# Nanobody designs against a Pseudomonas DUF1652 protein

The target is a DUF1652 domain-containing protein from an unclassified Pseudomonas.

Target sequence: MFLSALELRNIIESSFLPKRCQCTLSPELSMTVKVYADSQTDNLDLFVTGIDASGLNGCREINELVAQLRTRQHQPHPMDFQPQPRMSKAL

Starting nanobody, numbered sequentially: QVQLVESGGGLVQAGGSLRLSCAASGSLFRFFTMGWYRQAPGKQRELVAAIGSLGRTTYADSVKGRFTLSRDNAKNTVYLQMNSLKPEDTAVYYCNVLGSGDYWGQGTQVTVSS

This is the structural model for those sequences.
């Protein structure tokens, strides 16, 4: 049985309960996962973009993705933001 | 969040070849669509080639038949083989996760002399 975009998003988002999770897919099947630190703010515990949803063809792949996302969510506080690299002559 | 390091650039004569490498950190690499971008002076950054998690490649029309993108998930690395190089390929080349926004590394300079 092939998963719909809605079913895939629901599985990913449910995997992070009780934390709020927003999973979005682009028309090109590029997935973004946001996990919020709590229900009251927009502070993020996890923000990952660029996941190729076309490769998530079964429960094993989805479970492995969730496991890796959870690992990243719980890593020690790295610098969450780095200065944007300077690009082009204008900078 | 993902650290990406580009390498392999340099100076080469027209008609020559270079192989760029992009080493990634982190366990999510195999799930990403990876892309090579380039930016020439005074121009906007453009996508050159992309490779999906299952290895499907796409190329900009300007490089089709000359550039080949591959990935090695065991080494968390993507490679861009650039053949038949032209002066208009001169640019800083960047690797990134497709759709990741404005997070970019230093890139690697490719200069093609006539």
């Amino acid at each position: 049985m092939f998963l719909s975009a809605l079913e895939l998003r629901n599985i990913i988002e449910s995997s992070f309960l009780p934390k709020r999770c927003q999973c979005t897919l682009s028309p090109e099947l590029s997935m973004t996962v946001k996990v919020y630190a709590d229900s009251q703010t927009d502070n993020l515990d996890l923000f990952v973009t660029g996941i190729d949803a076309s490769g998530l063809n079964g429960c094993r792949e989805i479970n492995e993705l969730v496991a890796q996302l959870r690992t990243r969510q719980h890593q020690p506080h790295p610098m969450d933001f780095q200065p944007q690299p300077r690009m082009s002559k204008a900078l | 969040q993902v650290q990406l390091v580009e390498s392999g650039g340099g100076l080469v004569q027209a008609g020559g070849s270079l192989r760029l490498s992009c080493a990634a950190s982190g366990s999510l690499f195999r799930f990403f669509t990876m892309g090579w971008y380039r930016q020439a002076p005074g121009k906007q950054r453009e996508l050159v080639a992309a490779i999906g998690s299952l290895g499907r490649t796409t190329y900009a029309d300007s490089v089709k038949g000359r550039f080949t993108l591959s990935r090695d998930n065991a080494k968390n690395t993507v490679y861009l083989q650039m053949n038949s190089l032209k002066p208009e390929d001169t640019a800083v080349y960047y690797c990134n996760v497709l759709g990741s926004g404005d997070y970019w590394g230093q890139g690697t300079q490719v200069t093609v002399s006539s």

All structures and binding effects here were computed rather than measured, so experiments might tell a different story.

## Design 1: Leu98→Glu

The binder's Leu98, in CDR3, only grazed target Ser30 and Gly50. Changing it to glutamate brought a large predicted loss. No reliable binding arrangement emerged, and such faint original contacts hardly explain the effect. Perhaps a negative charge was unwelcome here. The starting nanobody remained the running best.

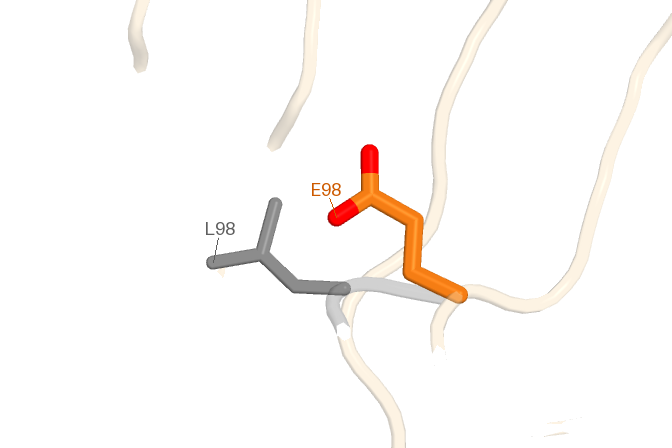
Leu98→Glu, with no target residue near enough to draw; close-ups show the old side chain in gray, the new in orange and target residues in blue. These views use one predicted model apiece and draw its polar contacts as dashes; only those that persist from model to model count as bonds in the text.

## Design 2: Leu28→Phe + Leu98→Trp

Leu28, in the binder's CDR1, rested against target Val48, Gln68 and Leu69, where a strand meets a helix, while Leu98 lay at the margin. Making both aromatic was predicted to impair binding severely. The complex could not be placed with confidence. Rigid rings may have been too bulky, though either change could have been responsible.

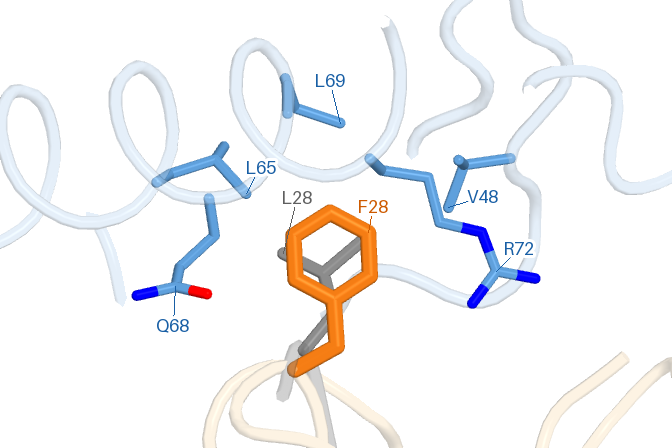
Leu28→Phe beside target Val48, Leu65, Gln68, Leu69 and Arg72.

## Design 3: Arg30→Leu + Leu98→Phe

The binder's Arg30, in CDR1, formed a salt bridge with Glu64 on the target helix, whereas Leu98 made only glancing contact. This pair gave a predicted loss. The modelled arrangement was too uncertain to read contacts from. Leucine cannot form a salt bridge, which offers one explanation, but the ring at 98 may also have contributed.

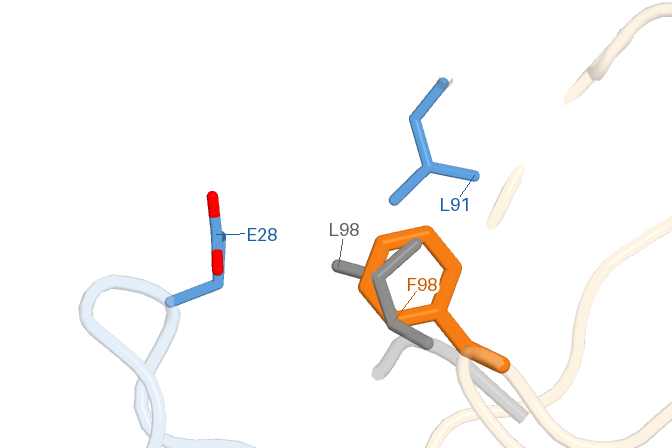
Leu98→Phe with target Glu28 and Leu91.

## Design 4: Leu54→Phe

In CDR2, the binder's Leu54 lay against target Gly55. Phenylalanine here produced a large predicted loss, with no dependable placement of the binder. Glycine has no side chain and lets a neighbor approach the backbone closely, so this spot may have accommodated leucine more easily than a broad ring.

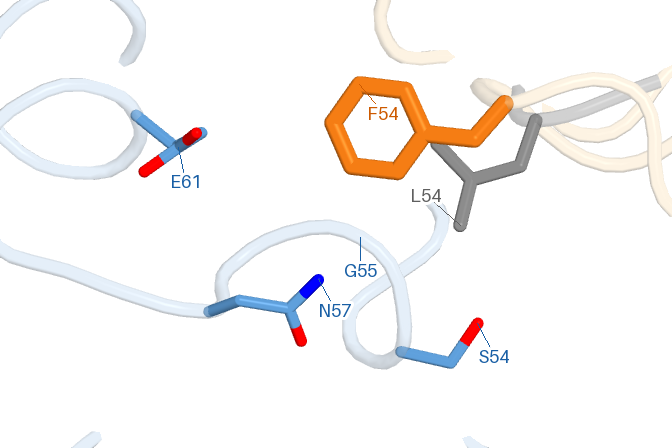
Leu54→Phe near target Ser54, Gly55, Asn57 and Glu61.

## Design 5: Leu28→Met + Phe32→Ile

The binder's Leu28 touched target Val48, Gln68 and Leu69, and its CDR1 neighbor Phe32 covered target Val48, Gly50 and Ile51. Together the changes were predicted to improve binding, and this became the running best.

Met28 kept leucine's partners and added target Asp80, including a hydrogen bond from its own backbone. Ile32 retained target Gly50 and Ile51 but exchanged Val48 for Phe81. Elsewhere, binder Phe31 traded target Leu56 for Gln68, and binder Tyr103 reached target Pro83. A compact hydrophobic residue at 32 may have fitted the strand better, although neither change was tested alone.

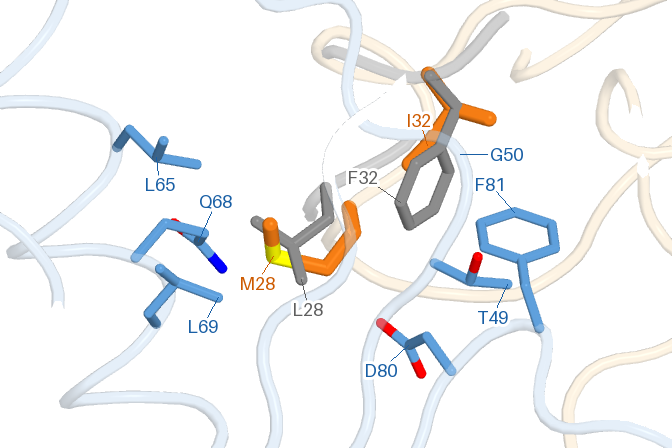
Leu28→Met + Phe32→Ile among target Thr49, Gly50, Leu65, Gln68, Leu69, Asp80 and Phe81.

## Design 6: Met28→Leu + Leu98→Lys

The binder's Met28 contacted target Val48, Gln68, Leu69 and Asp80, and Leu98 just brushed target Ser30. The result was a predicted gain, so the running best now carried Ile32 and Lys98, with leucine back at 28.

Leu28 gave up target Asp80 but reached Arg72, while binder Phe31 returned from target Gln68 to Leu56. Lys98 merely skimmed target Gly50. Its positive charge might have suited the target's nearby acidic residues, consistent with the loss from glutamate, but no salt bridge appeared and the credit cannot be divided between the changes.

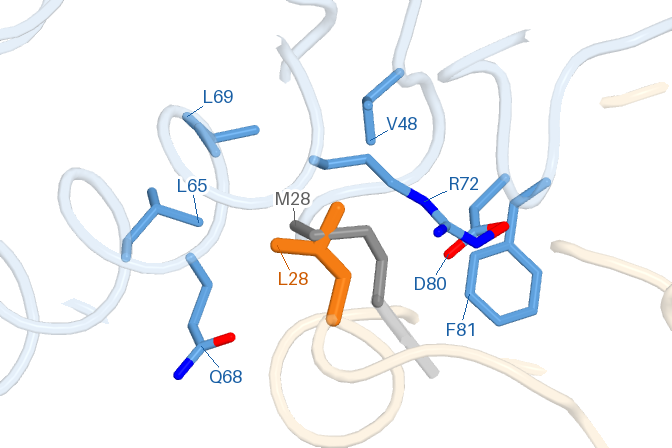
Met28→Leu with target Val48, Leu65, Gln68, Leu69, Arg72, Asp80 and Phe81.

## Design 7: Leu54→Phe

With Ile32 and Lys98 in place, the binder's Leu54 still sat against target Gly55. Phenylalanine was predicted to impair binding greatly. This time the ring could be placed, touching Gly55 and gaining no other partner. The contacts do not explain the drop, but the same result in two backgrounds suggests a poor fit for the ring.

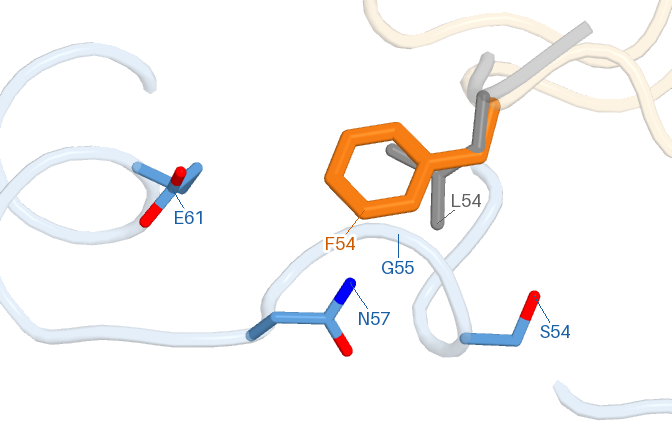
Leu54→Phe alongside target Ser54, Gly55, Asn57 and Glu61.

## Design 8: Leu28→Asn + Phe31→Tyr

The binder's Leu28 nestled among target Val48, Gln68, Leu69 and Arg72. Phe31 pressed against target Leu56, Glu64 and Leu65 and made a backbone-to-backbone hydrogen bond with Asp52. A large predicted loss followed, and no convincing complex formed. Both changes put polar groups beside hydrophobic target residues, where they may have shed water without finding hydrogen-bond partners.

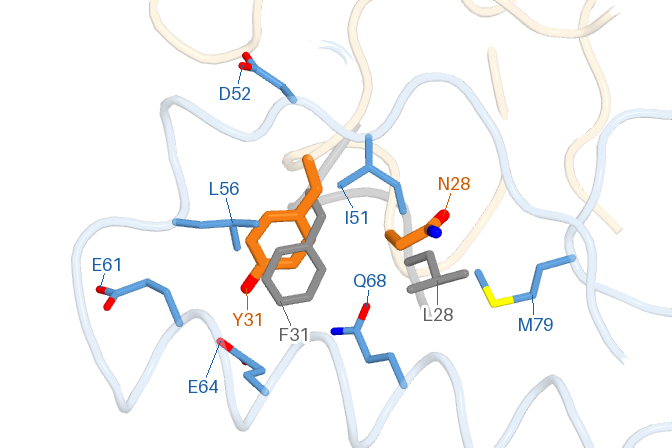
Leu28→Asn + Phe31→Tyr with target Ile51, Asp52, Leu56, Glu61, Glu64, Gln68 and Met79.

## Design 9: Ser100→Tyr

Ser100, in the binder's CDR3, had no lasting contact with the target. Tyrosine gave a predicted gain and joined Ile32 and Lys98 in the running best. The new residue packed against Thr49 on the target strand. Its ring probably spanned a gap that serine was too short to cross, extending the interface.

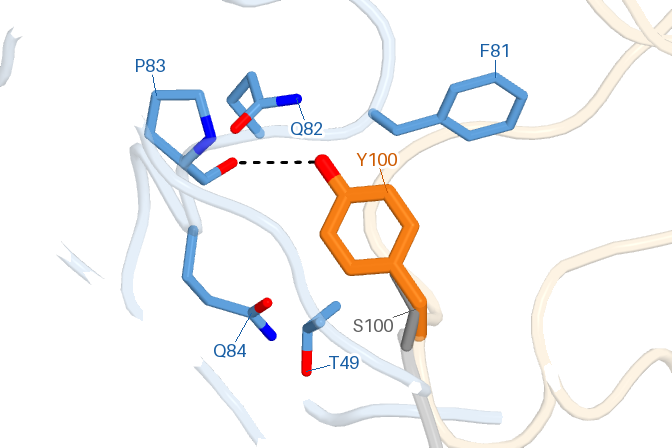
Ser100→Tyr beside target Thr49, Phe81, Gln82, Pro83 and Gln84.

## Design 10: Ile32→Leu + Gly52→Ser

The binder's Ile32 lay on target Gly50 and Ile51, and its Gly52, in CDR2, was in slight contact with target Asp52. These changes were predicted to impair binding. The binder shifted, with Leu32 keeping only target Ile51 while binder Val97 moved onto Gly50. Ser52 still only grazed the aspartate. Either leucine's different branching or the added side chain at 52 could have disturbed the fit.

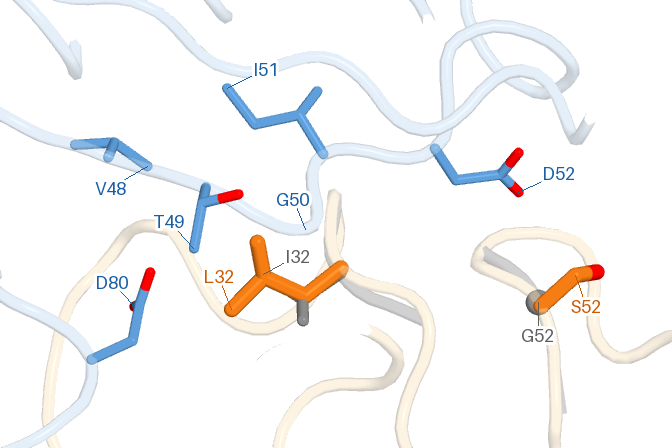
Ile32→Leu + Gly52→Ser with target Val48, Thr49, Gly50, Ile51, Asp52 and Asp80.

## Design 11: Asp102→Asn

Asp102, in the binder's CDR3, made marginal contact with Arg86 in a target loop. Predicted binding was essentially unchanged with asparagine, and the running best kept its aspartate. Asn102 had no persistent partner. Since removing the charge mattered so little, the attraction to Arg86 was probably weak.

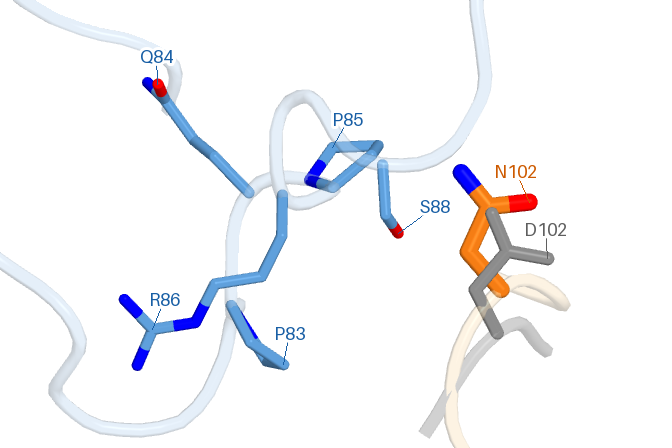
Asp102→Asn near target Pro83, Gln84, Pro85, Arg86 and Ser88.

## Design 12: Arg30→Asn + Leu54→Glu

The binder's Arg30 paired with target Glu64, and Leu54 leaned on target Gly55. Replacing both led to a predicted loss. Asn30 made no stable contact, while Glu54 stayed against Gly55 and added a hydrogen bond to target Asn57. That bond may not have compensated for the missing salt bridge, or glutamate itself may have been costly near target Glu61.

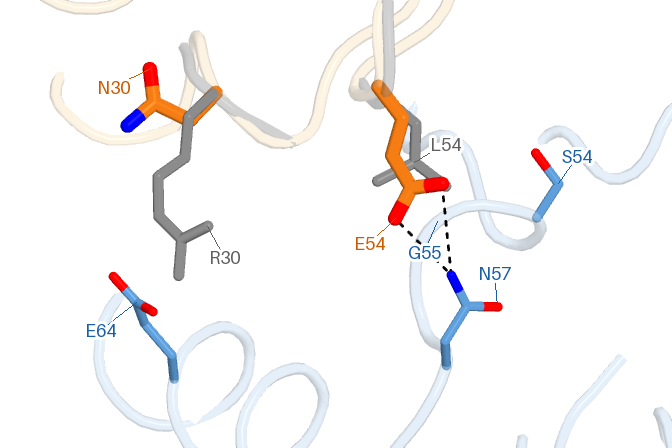
Arg30→Asn + Leu54→Glu with target Ser54, Gly55, Asn57 and Glu64.

## Design 13: Leu28→Trp + Thr33→Ile

The binder's Leu28 occupied the patch formed by target Val48, Gln68, Leu69 and Arg72. Thr33, in CDR1, made a backbone-to-backbone hydrogen bond with target Gly50. The predicted loss from this pair was large.

Trp28 kept only Arg72, the binder shifted, and its framework residue Leu4 left target Phe81. Ile33 preserved the backbone bond and added contacts with target Ser30 and Asp52. Tryptophan was probably too big for leucine's place, echoing the design with Phe28, though neither ring was tested alone.

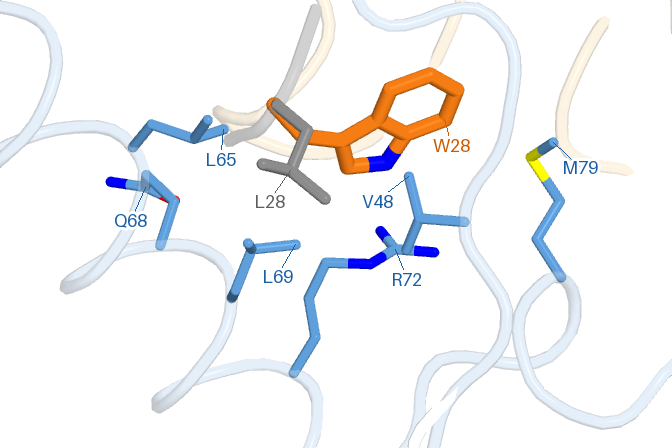
Leu28→Trp with target Val48, Leu65, Gln68, Leu69, Arg72 and Met79.

## Design 14: Ser27→Asp + Thr33→Tyr

Ser27, in the binder's CDR1, hydrogen-bonded to target Gln68, while Thr33 held target Gly50 through the backbone. The design was predicted to impair binding.

Asp27 touched Gln68 without the hydrogen bond. Tyr33 kept its backbone bond, packed against target Ser30 and Asp52, and hydrogen-bonded to Asp52 and the backbone of target Glu28. The binder moved, bringing its Val2 to target Asp80 and its Tyr103 to target Pro83. The lost bond at 27 or the displacement may have outweighed these additions.

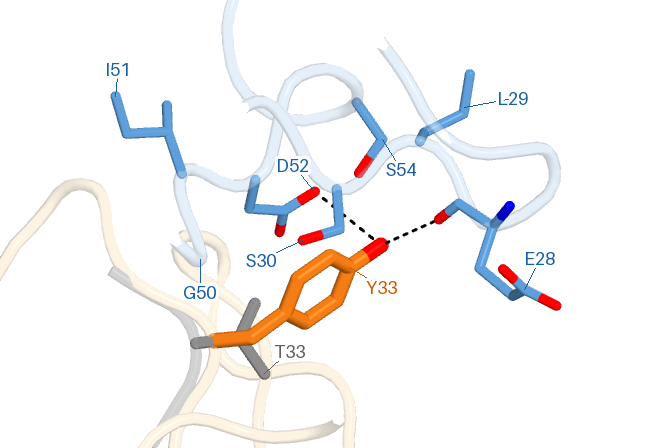
Thr33→Tyr among target Glu28, Leu29, Ser30, Gly50, Ile51, Asp52 and Ser54.

## Design 15: Tyr100→Asn

The binder's Tyr100 rested on target Thr49. Asparagine in its place gave a predicted loss. Like the original serine, Asn100 held no steady contact, supporting the idea that this position needed a larger side chain to reach the strand.

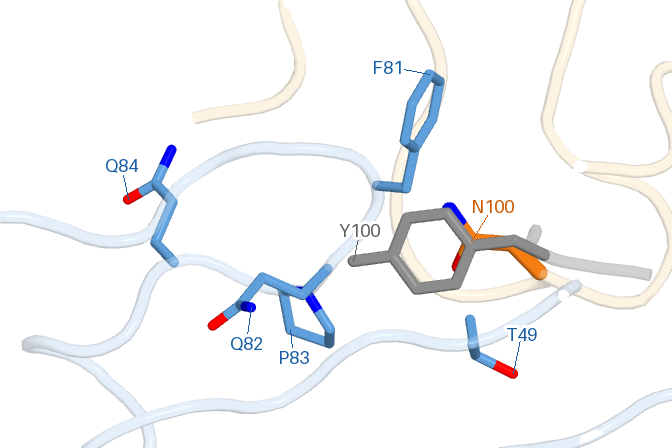
Tyr100→Asn near target Thr49, Phe81, Gln82, Pro83 and Gln84.

## Design 16: Ile32→Thr + Asp102→Lys

The binder's Ile32 covered target Gly50 and Ile51, and Asp102 lightly touched target Arg86. The combination was predicted to impair binding.

Thr32 lost Ile51, while Lys102 met target Gln82 and Gln84. As the binder shifted, its Leu4 and Val97 both left target Phe81, and Val97 picked up Gly50. Threonine branches like isoleucine but is smaller and polar, so reduced hydrophobic packing is a plausible cause. The charge reversal at 102 could also have mattered.

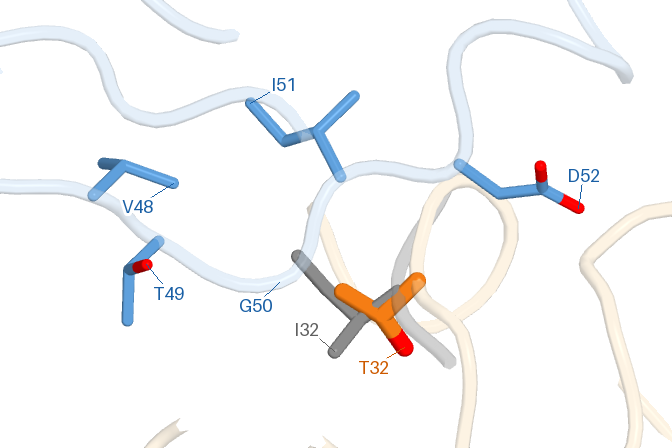
Ile32→Thr with target Val48, Thr49, Gly50, Ile51 and Asp52.

## The best design

Design 9 was best overall, carrying Phe32→Ile + Leu98→Lys + Ser100→Tyr. It showed a large predicted gain over the starting nanobody and a confidently modelled interface.

Final sequence: QVQLVESGGGLVQAGGSLRLSCAASGSLFRFITMGWYRQAPGKQRELVAAIGSLGRTTYADSVKGRFTLSRDNAKNTVYLQMNSLKPEDTAVYYCNVKGYGDYWGQGTQVTVSS

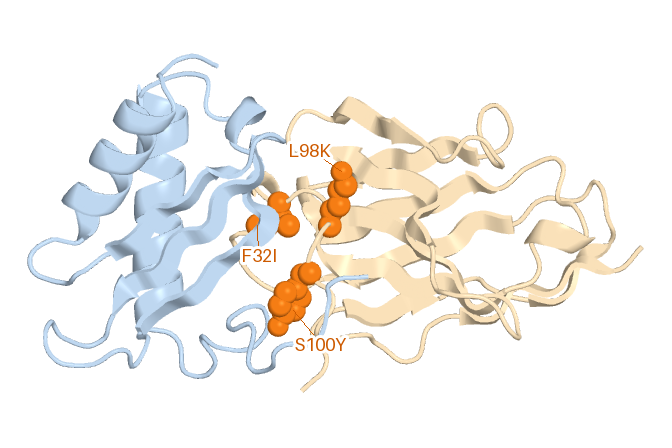
The final complex, with the target in pale blue, the binder in pale orange and side chains that differ from the start as orange spheres.

## What this target wants from a binder

The predictions favor an interface centered on CDR1. Binder positions 31 and 33 made backbone hydrogen bonds to target Asp52 and Gly50, with hydrophobic side chains alongside: Leu28 against target Val48 and Leu69, Phe31 against Leu56 and Leu65, and Ile32 against Gly50 and Ile51. On the target helix, the favored partners were a hydrogen-bonding Ser27 for Gln68 and a positively charged Arg30 for Glu64.

In CDR2, the models favor keeping Ser53, which hydrogen-bonded to target Asp52, and Leu54 against target Gly55. In CDR3, they favor tyrosine at 100 to reach target Thr49. Binder Val97 also touched Thr49 and joined framework Gln3 and Leu4 around target Phe81. Lysine suited 98, though its contribution was never isolated, and 102 accepted aspartate or asparagine.

The clearest things to avoid, according to single changes, are Glu98, Phe54 and a small polar residue at 100. Paired changes also argue, less firmly, against aromatic rings at 28 or 98, polar groups at 28, 31 or 32, larger residues at 33, and removing Arg30. Extra contacts did not ensure a predicted gain when the binder shifted or existing bonds were lost.